Scientist: The target is a bacterial SRPBCC family protein: MTITVSEEINAPREHIWNIITDIDSWADTISGIVSIEVIDRPDTGLVGMKWREKRVLFGKEAVETMWISAAEPNSWYETTAENHGAVYSTRVSLDDSNHKVILTMSFSATPTTLISKIMSLMSFMFNGTLRKMLQNDLADIRKIAEIR

The starting antibody Fv is: VH: QVQLQQSDAELVKPGASVKISCKASGYTFTKYNMHWAKQKPEQGLEWIGYIIPKYGATKYNEKFKGKATLTADKSSSTAYMQLNSLTSEDSAVYFCKRRKFGHWGQGTTLTVSS VL: DIQMTQSPASLSVSVGETVTITCRASENINNRLAWYQQKQGKSPQLLVYAAKLLADGVPSRFSGSGSGTQYSLKINSLQSEDFGSYYCQHDEPTSLTFGGGTRLEIK

Computed backbone of the complex, before any changes:
């Protein structure tokens, strides 16, 4: 399962990068995030940054532990979460287009057990809701980024 | 425990300026935007604008451009709102507020009288 | 800009009654709506966020509902401490828009 959303942002690449990597501030920037608790912070770079993220999903609070598993500064990073027999991965990337920056999120889920394959049939029914959530997150980021 | 402590009530003459403070504690000041609102007696709440304390960037409700100026001092964890060219229409209670989780200052009453 | 239309402007009701306050947005706000209670001379206090989630310490007689452009706050079995003013607010990262308010008075 893969969901990809994009947003064109009229702001400098470095400014957008600072916003999307300032994990401590996401609870203020992103309306769907209730709180962020940083668990591990690497001495240098982004890889190994780990946090607990509380969200409103389907009218309820849901909690996920995530970490940055790979990164290329000012270009992209990848977050990973592991839950209920599946590995969840989100690639967050910046690209240039027509004097603007395109912010892309690609969310994917890979079942790791036979039981999780059965449950993936139910996740197919929720793809539209997840796409809308991700698009709303990008819109929140764009609105903040375009002020500076 | 998040707290927003505002400066005391002000009584000022028309044409003057006033600067209202909002001191934040119980959280990292630079991680949350600070909003300001106006409430005239027995009337609703009007959004004035906000500041991003980390960068000093501001956005204003168009109605308050030129009237209000928002600043922040990161070292004291304090946001400020200056109101200029005061008239009786500016008499109100002014609140600072953090966007998330309903954290408001106690309000600062401004009275503009000749 | 998004406009929030709140109704009724005032209600006169008795303890034990059930009340509903509504808030209409000029466009879809994707459940980005909060409800506040304000007692006279006090700052507003959060009741509901994300349209439907109760804030910590809020009694279960309060409930939020709605989606899209139509939202409601319901108070079941009204208590004497529930009288005051109520406001809806669109929860947007770059602006705040308040409804006009509802004054809830004892009959």
């Amino acid at each position: 399962m893969t969901i990809t959303v994009s947003e064109e942002i009229n702001a400098p690449r470095e400014h957008i990068w600072n916003i999307i990597t300032d994990i401590d501030s996401w609870a203020d920037t992103i309306s769907g995030i209730v709180s962020i608790e940083v668990i591990d912070r690497p001495d240098t770079g982004l890889v190994g940054m780990k946090w607990r993220e509380k969200r409103v999903l389907f009218g309820k609070e849901a909690v996920e532990t995530m970490w940055i598993s790979a990164a290329e500064p000012n270009s992209w990073y990848e977050t990973t979460a592991e839950n209920h027999g599946a590995v969840y991965s989100t690639r967050v990337s910046l690209d240039d287009s027509n004097h603007k920056v395109i912010l892309t999120m690609s969310f994917s889920a890979t079942p790791t057990t036979l039981i999780s394959k059965i449950m993936s049939l139910m996740s197919f029914m929720f793809n539209g809701t997840l796409r809308k959530m991700l698009q709303n997150d990008l819109a929140d980021i764009r609105k903040i980024a375009e002020i500076r | 425990q998040v707290q927003l402590q505002q400066s005391d009530a002000e009584l000022v003459k028309p044409g003057a300026s006033v600067k209202i403070s909002c001191k934040a504690s119980g959280y990292t000041f630079t991680k949350y935007n600070m909003h300001w609102a106006k409430q005239k007696p027995e009337q609703g709440l009007e959004w004035i604008g906000y500041i991003i304390p980390k960068y000093g960037a501001t956005k204003y409700n168009e109605k308050f451009k030129g009237k209000a100026t928002l600043t922040a001092d990161k070292s004291s964890s304090t946001a400020y709102m200056q109101l200029n060219s005061l008239t009786s229409e500016d008499s109100a209670v002014y609140f600072c507020k953090r966007r998330k989780f309903g954290h408001w200052g106690q309000g600062t009453t401004l009275t503009v009288s000749s | 800009d998004i406009q929030m239309t709140q109704s009724p402007a005032s209600l006169s009701v008795s303890v034990g009654e059930t009340v509903t306050i509504t808030c209409r947005a000029s466009e879809n706000i994707n459940n980005r709506l909060a409800w506040y209670q304000q007692k006279q001379g006090k700052s507003p206090q959060l009741l509901v966020y994300a349209a439907k989630l109760l804030a910590d310490g809020v009694p279960s007689r309060f409930s939020g509902s709605g989606s899209g452009t139509q939202y409601s706050l319901k108070i079941n079995s009204l208590q004497s401490e529930d009288f005051g003013s109520y406001y809806c607010q669109h929860d947007e990262p770059t602006s705040l828009t308040f409804g006009g308010g509802t004054r809830l008075e004892i009959k």

All structures and binding outcomes here are computational predictions, not assay results.

Numbering each chain sequentially, take Y to A at VH position 55, where the tyrosine rests against target H15. How does this variant stack up against the parent sequence?

Colleague: Roughly level in predicted binding, so the parent stays. Alanine makes no lasting contact, which suggests that the ring's contact with H15 contributes little.

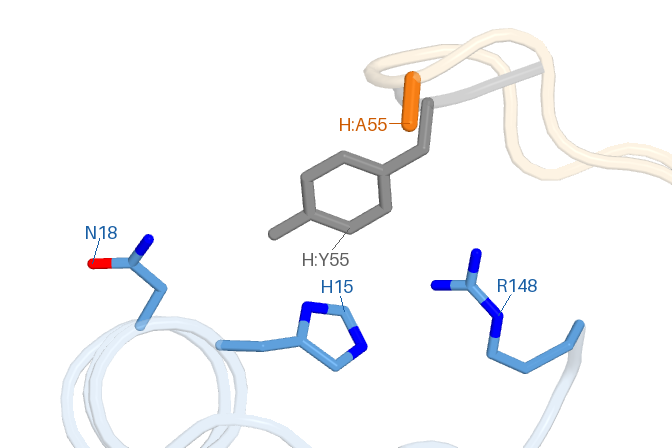
Y to A at VH position 55 near target H15, N18 and R148, with the old side chain gray, the new one orange and target residues blue. Each close-up shows one of several predicted models, with close polar atoms joined by dashes; some don't hold up in repeat predictions, and the text doesn't count them.

Scientist: VH N33 lies against target D28 and hydrogen-bonds to it, including through backbone. Does N to V at position 33 compromise binding?

Colleague: Yes, severely, in the prediction. No reliable bound arrangement emerges. Valine's side chain cannot hydrogen-bond, so it probably leaves the aspartate short of a polar partner.

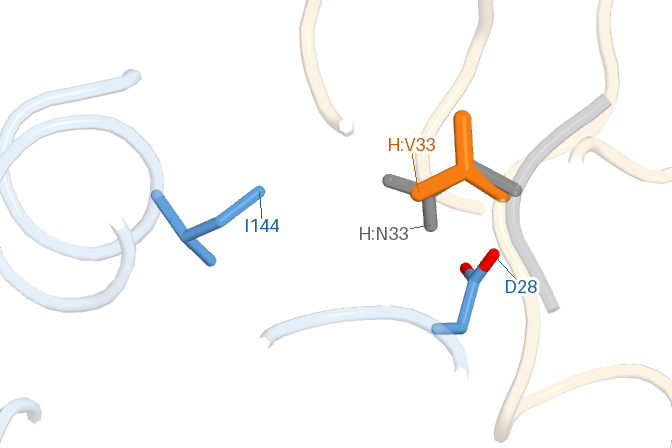
N to V at VH position 33, with target D28 and I144.

Scientist: VH A57 touches target R148. Compare A to L at position 57 with the parent: which binds more tightly?

Colleague: The variant is predicted to, and it becomes the parent sequence. Leucine only grazes target H15 and I147. Elsewhere, VH K31 gains contact with target S25, and VL E92 is no longer close to the like-charged target D140. The benefit may come from these shifts as much as from leucine's added hydrophobic surface.

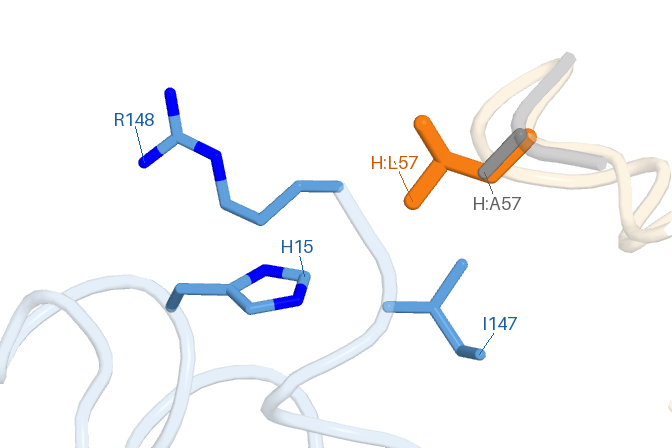
A to L at VH position 57, with target H15, I147 and R148.

Scientist: VH K54 forms a salt bridge with target D22. Is K to S at position 54 predicted to improve on the parent?

Colleague: No, it is a large step backward. Serine has no stable partner, VH K31 loses its salt bridge to target D24 and its contact with S25, and VH Y32 leaves target A27. Lysine's reach and charge probably anchor this area.

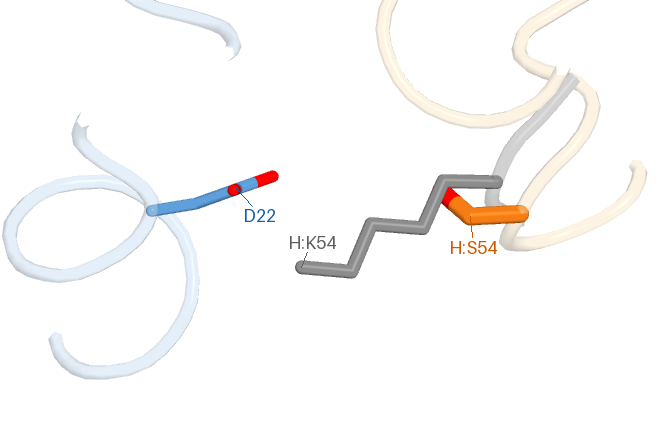
K to S at VH position 54, with target D22.

Scientist: Back at VH Y55, beside target H15, how does Y to I at position 55 stack up?

Colleague: Behind the parent in predicted binding. Isoleucine holds no steady contact, and VL T94 loses touch with target I144. Since alanine is tolerated, the missing ring is an unlikely cause. The branched shape may fit poorly, but the contacts don't settle it.

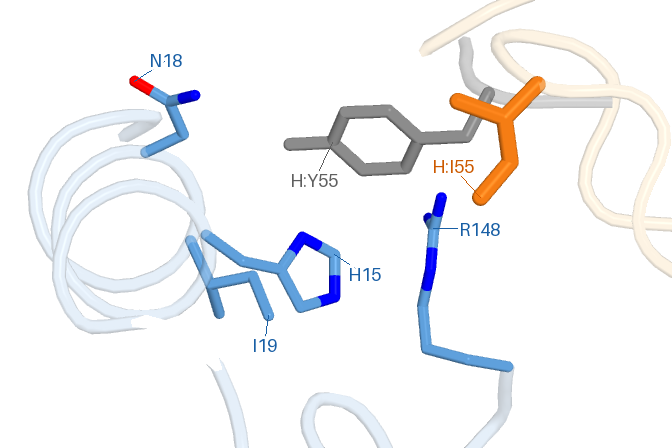
Y to I at VH position 55, with target H15, N18, I19 and R148.

Scientist: VL Y49, in the framework, hydrogen-bonds to target E61. Does Y to I at position 49 compromise binding?

Colleague: Yes, modelled binding weakens. Isoleucine meets target V34 but cannot supply the hydrogen bond, and several contacts shift elsewhere. Hydrophobic contact apparently does not make up for a hydroxyl paired with the glutamate.

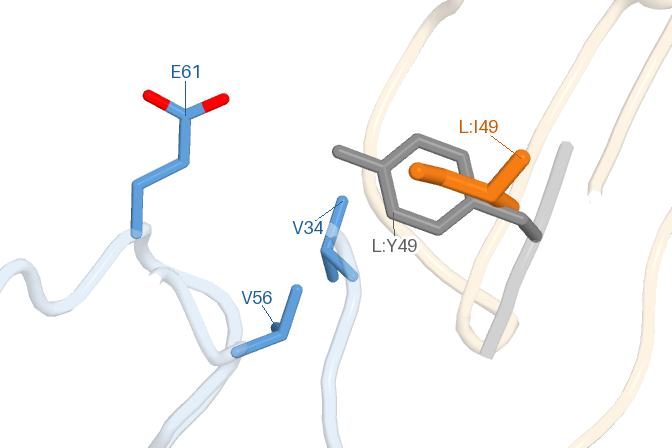
Y to I at VL position 49, with target V34, V56 and E61.

Scientist: VL L53 sits against target V56. Between L to W at position 53 and the parent, which binds more tightly?

Colleague: The parent, by a wide predicted margin. The variant has no dependable placement on the target, so there are no contacts to interpret. Tryptophan may simply be too bulky here.

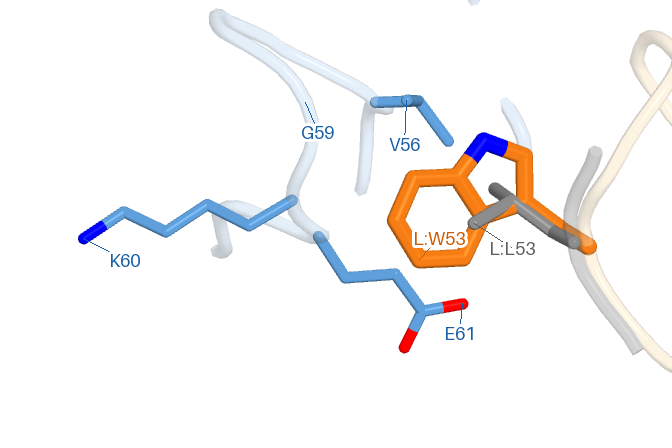
L to W at VL position 53, with target V56, G59, K60 and E61.

Scientist: VL D91 only brushes target S31. Is D to T at position 91 expected to be an improvement?

Colleague: No, it is a major step backward, with no convincing bound structure. So faint a contact doesn't explain that. The aspartate might support the shape of CDR-L3 or neighboring loops.

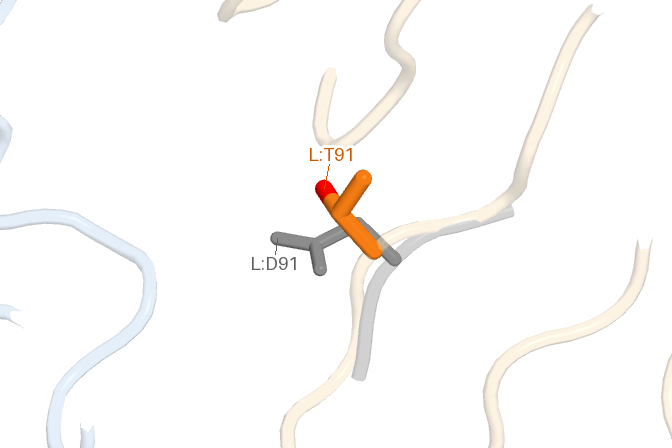
D to T at VL position 91, with no target residue near enough to draw.

Scientist: VH K31 forms salt bridges with target D22 and D24 and leans on D24 and S25. How does K to D at position 31 stack up?

Colleague: Ahead in predicted binding, so this becomes the parent sequence. Aspartate still touches D24 and makes a backbone hydrogen bond with S25, while VH K54 gains its own hydrogen bond to S25. Charge alone argues against the replacement, since D31 lies near the acidic D22 and D24. The new bonds may outweigh that, perhaps because K54 settles better without another lysine nearby.

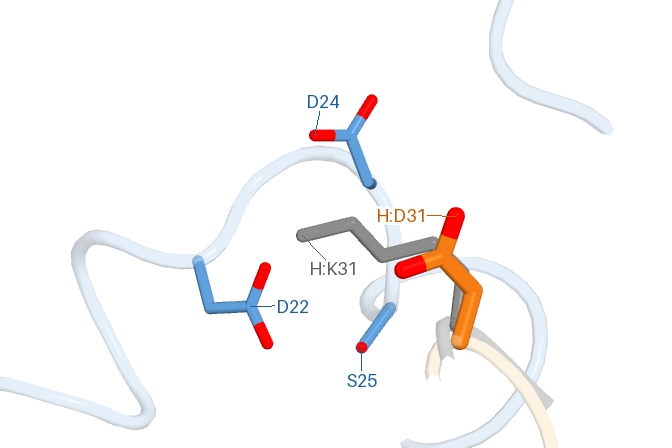
K to D at VH position 31, with target D22, D24 and S25.

Scientist: Now take N to S at VH position 33 together with L to I at VL position 53. The asparagine hydrogen-bonds to target D28, and the leucine touches target V56. Does the pair compromise binding?

Colleague: No, it is a predicted improvement, and both replacements enter the parent sequence. Serine preserves the hydrogen bonding to D28, and isoleucine reaches target K60 and E61 as well as V56. VH I52 gains contact with target I144 and VL Y49 with target V34, though VH D31, Y55 and K59 lose their links to target S25, H15 and I147, respectively. A small polar group and a compact hydrophobic one plausibly suit these sites, but neither can be credited alone.

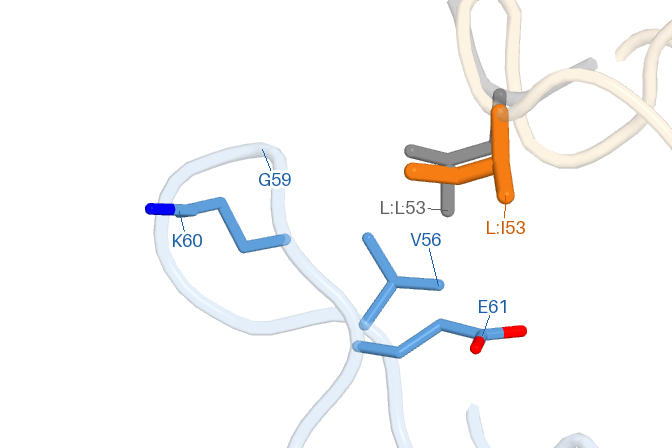
L to I at VL position 53, with target V56, G59, K60 and E61.

Scientist: VH Y32 lies against target A27 and D28, while VH K54 bonds with target D22 and S25. Is Y to T at position 32 with K to S at position 54 predicted to be an improvement?

Colleague: No, it falls far behind. Threonine touches and hydrogen-bonds to D28, but serine again finds no lasting partner. Losing K54 is very costly alone in an earlier parent and could account for this, so threonine's own effect is unclear.

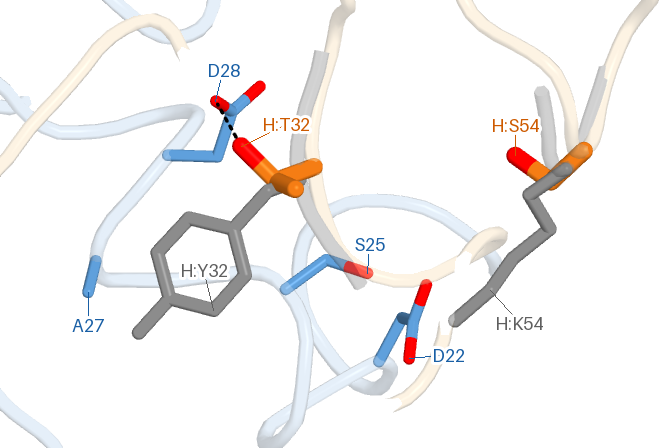
Y to T at VH position 32 and K to S at VH position 54, with target D22, S25, A27 and D28.

Scientist: VL K52 has no persistent target contact. Which binds more tightly, K to S at position 52 or the parent?

Colleague: Neither; the predictions look equivalent, and the parent stays. Serine just skims target G59, while VH Y50 and I52 lose contact with target I147 and I144. Position 52 seems peripheral in VL.

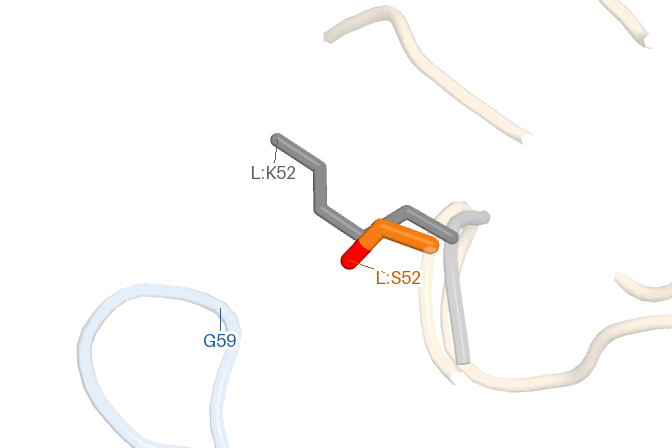
K to S at VL position 52, with target G59.

Scientist: VL R32 touches target S31 and forms a salt bridge with D140. How does R to Q at position 32 stack up?

Colleague: About level in computed binding, so arginine stays. Glutamine keeps the S31 contact without the salt bridge, and some VH packing drops away. The bridge may add little, as often happens when pairing charges barely repays taking them out of water.

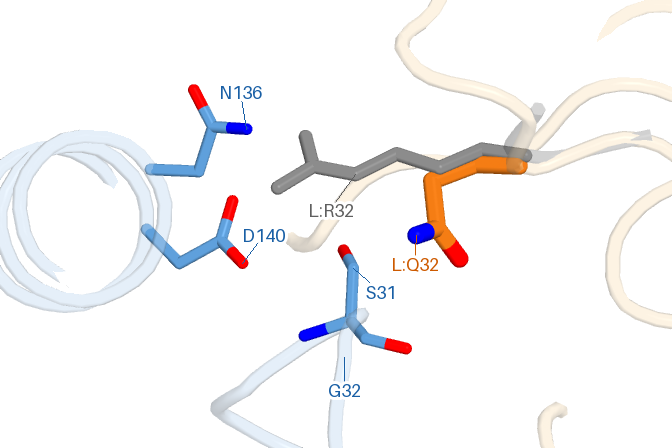
R to Q at VL position 32, with target S31, G32, N136 and D140.

Scientist: Returning to VH Y32, against target A27 and D28, does Y to P at position 32 compromise binding?

Colleague: Yes, predicted binding drops sharply. Proline touches D28 but not A27. Despite some new contacts nearby, VH K54 loses its hydrogen bond to target S25, and VH I52 leaves target I144. Proline restricts the backbone and lacks an amide hydrogen, so it may distort CDR-H1 as well as removing the aromatic surface.

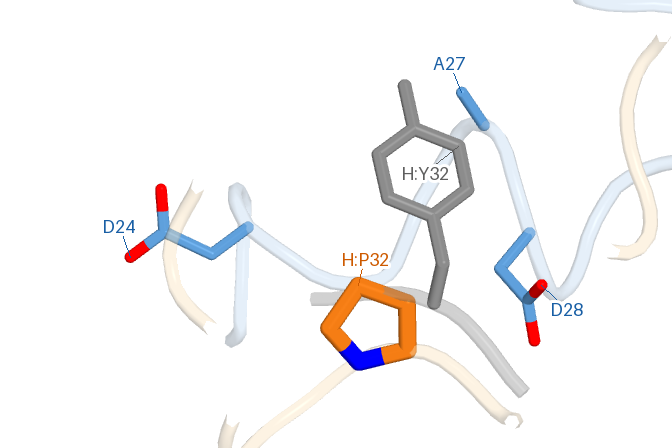
Y to P at VH position 32, with target D24, A27 and D28.

Scientist: Which design comes out best overall?

Colleague: The one carrying K to D at position 31, N to S at position 33 and A to L at position 57 in VH, plus L to I at position 53 in VL. It is predicted to bind far better than the start, with a confidently modelled interface.

Its sequence is: VH: QVQLQQSDAELVKPGASVKISCKASGYTFTDYSMHWAKQKPEQGLEWIGYIIPKYGLTKYNEKFKGKATLTADKSSSTAYMQLNSLTSEDSAVYFCKRRKFGHWGQGTTLTVSS VL: DIQMTQSPASLSVSVGETVTITCRASENINNRLAWYQQKQGKSPQLLVYAAKILADGVPSRFSGSGSGTQYSLKINSLQSEDFGSYYCQHDEPTSLTFGGGTRLEIK

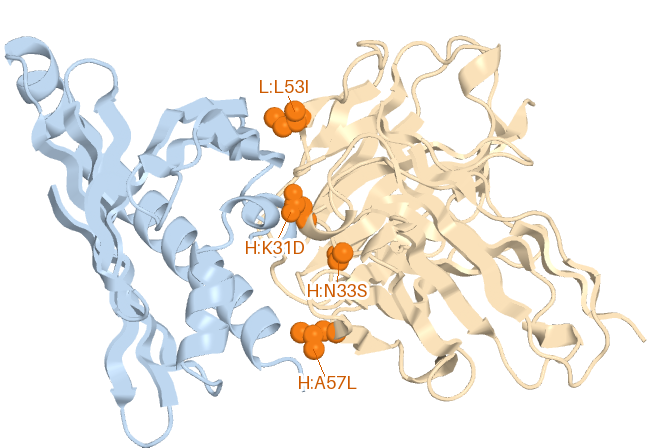
The final complex, with the target pale blue, the binder pale orange and side chains that differ from the start as orange spheres.

Scientist: What does this target want from a binder?

Colleague: Along the target's acidic stretch from D22 to D28, the predictions favor a long, positive lysine at VH 54, a small hydrogen-bonding side chain at VH 33 and tyrosine at VH 32. They prefer aspartate to lysine at VH 31, so opposite charge alone is a poor guide.

Around target V34, V56 and E61, they favor tyrosine at VL 49 and a medium-sized aliphatic residue at VL 53. Near target I147, they favor leucine at VH 57. VH R99 and K100 hydrogen-bond to the target backbone between A27 and I33, and VL E92 pairs with target K143, though no variant tests these.

The predictions argue against serine at VH 54, valine at VH 33, proline at VH 32, isoleucine at VH 55 or VL 49, and tryptophan at VL 53. They also favor keeping aspartate at VL 91, even though it scarcely meets the target.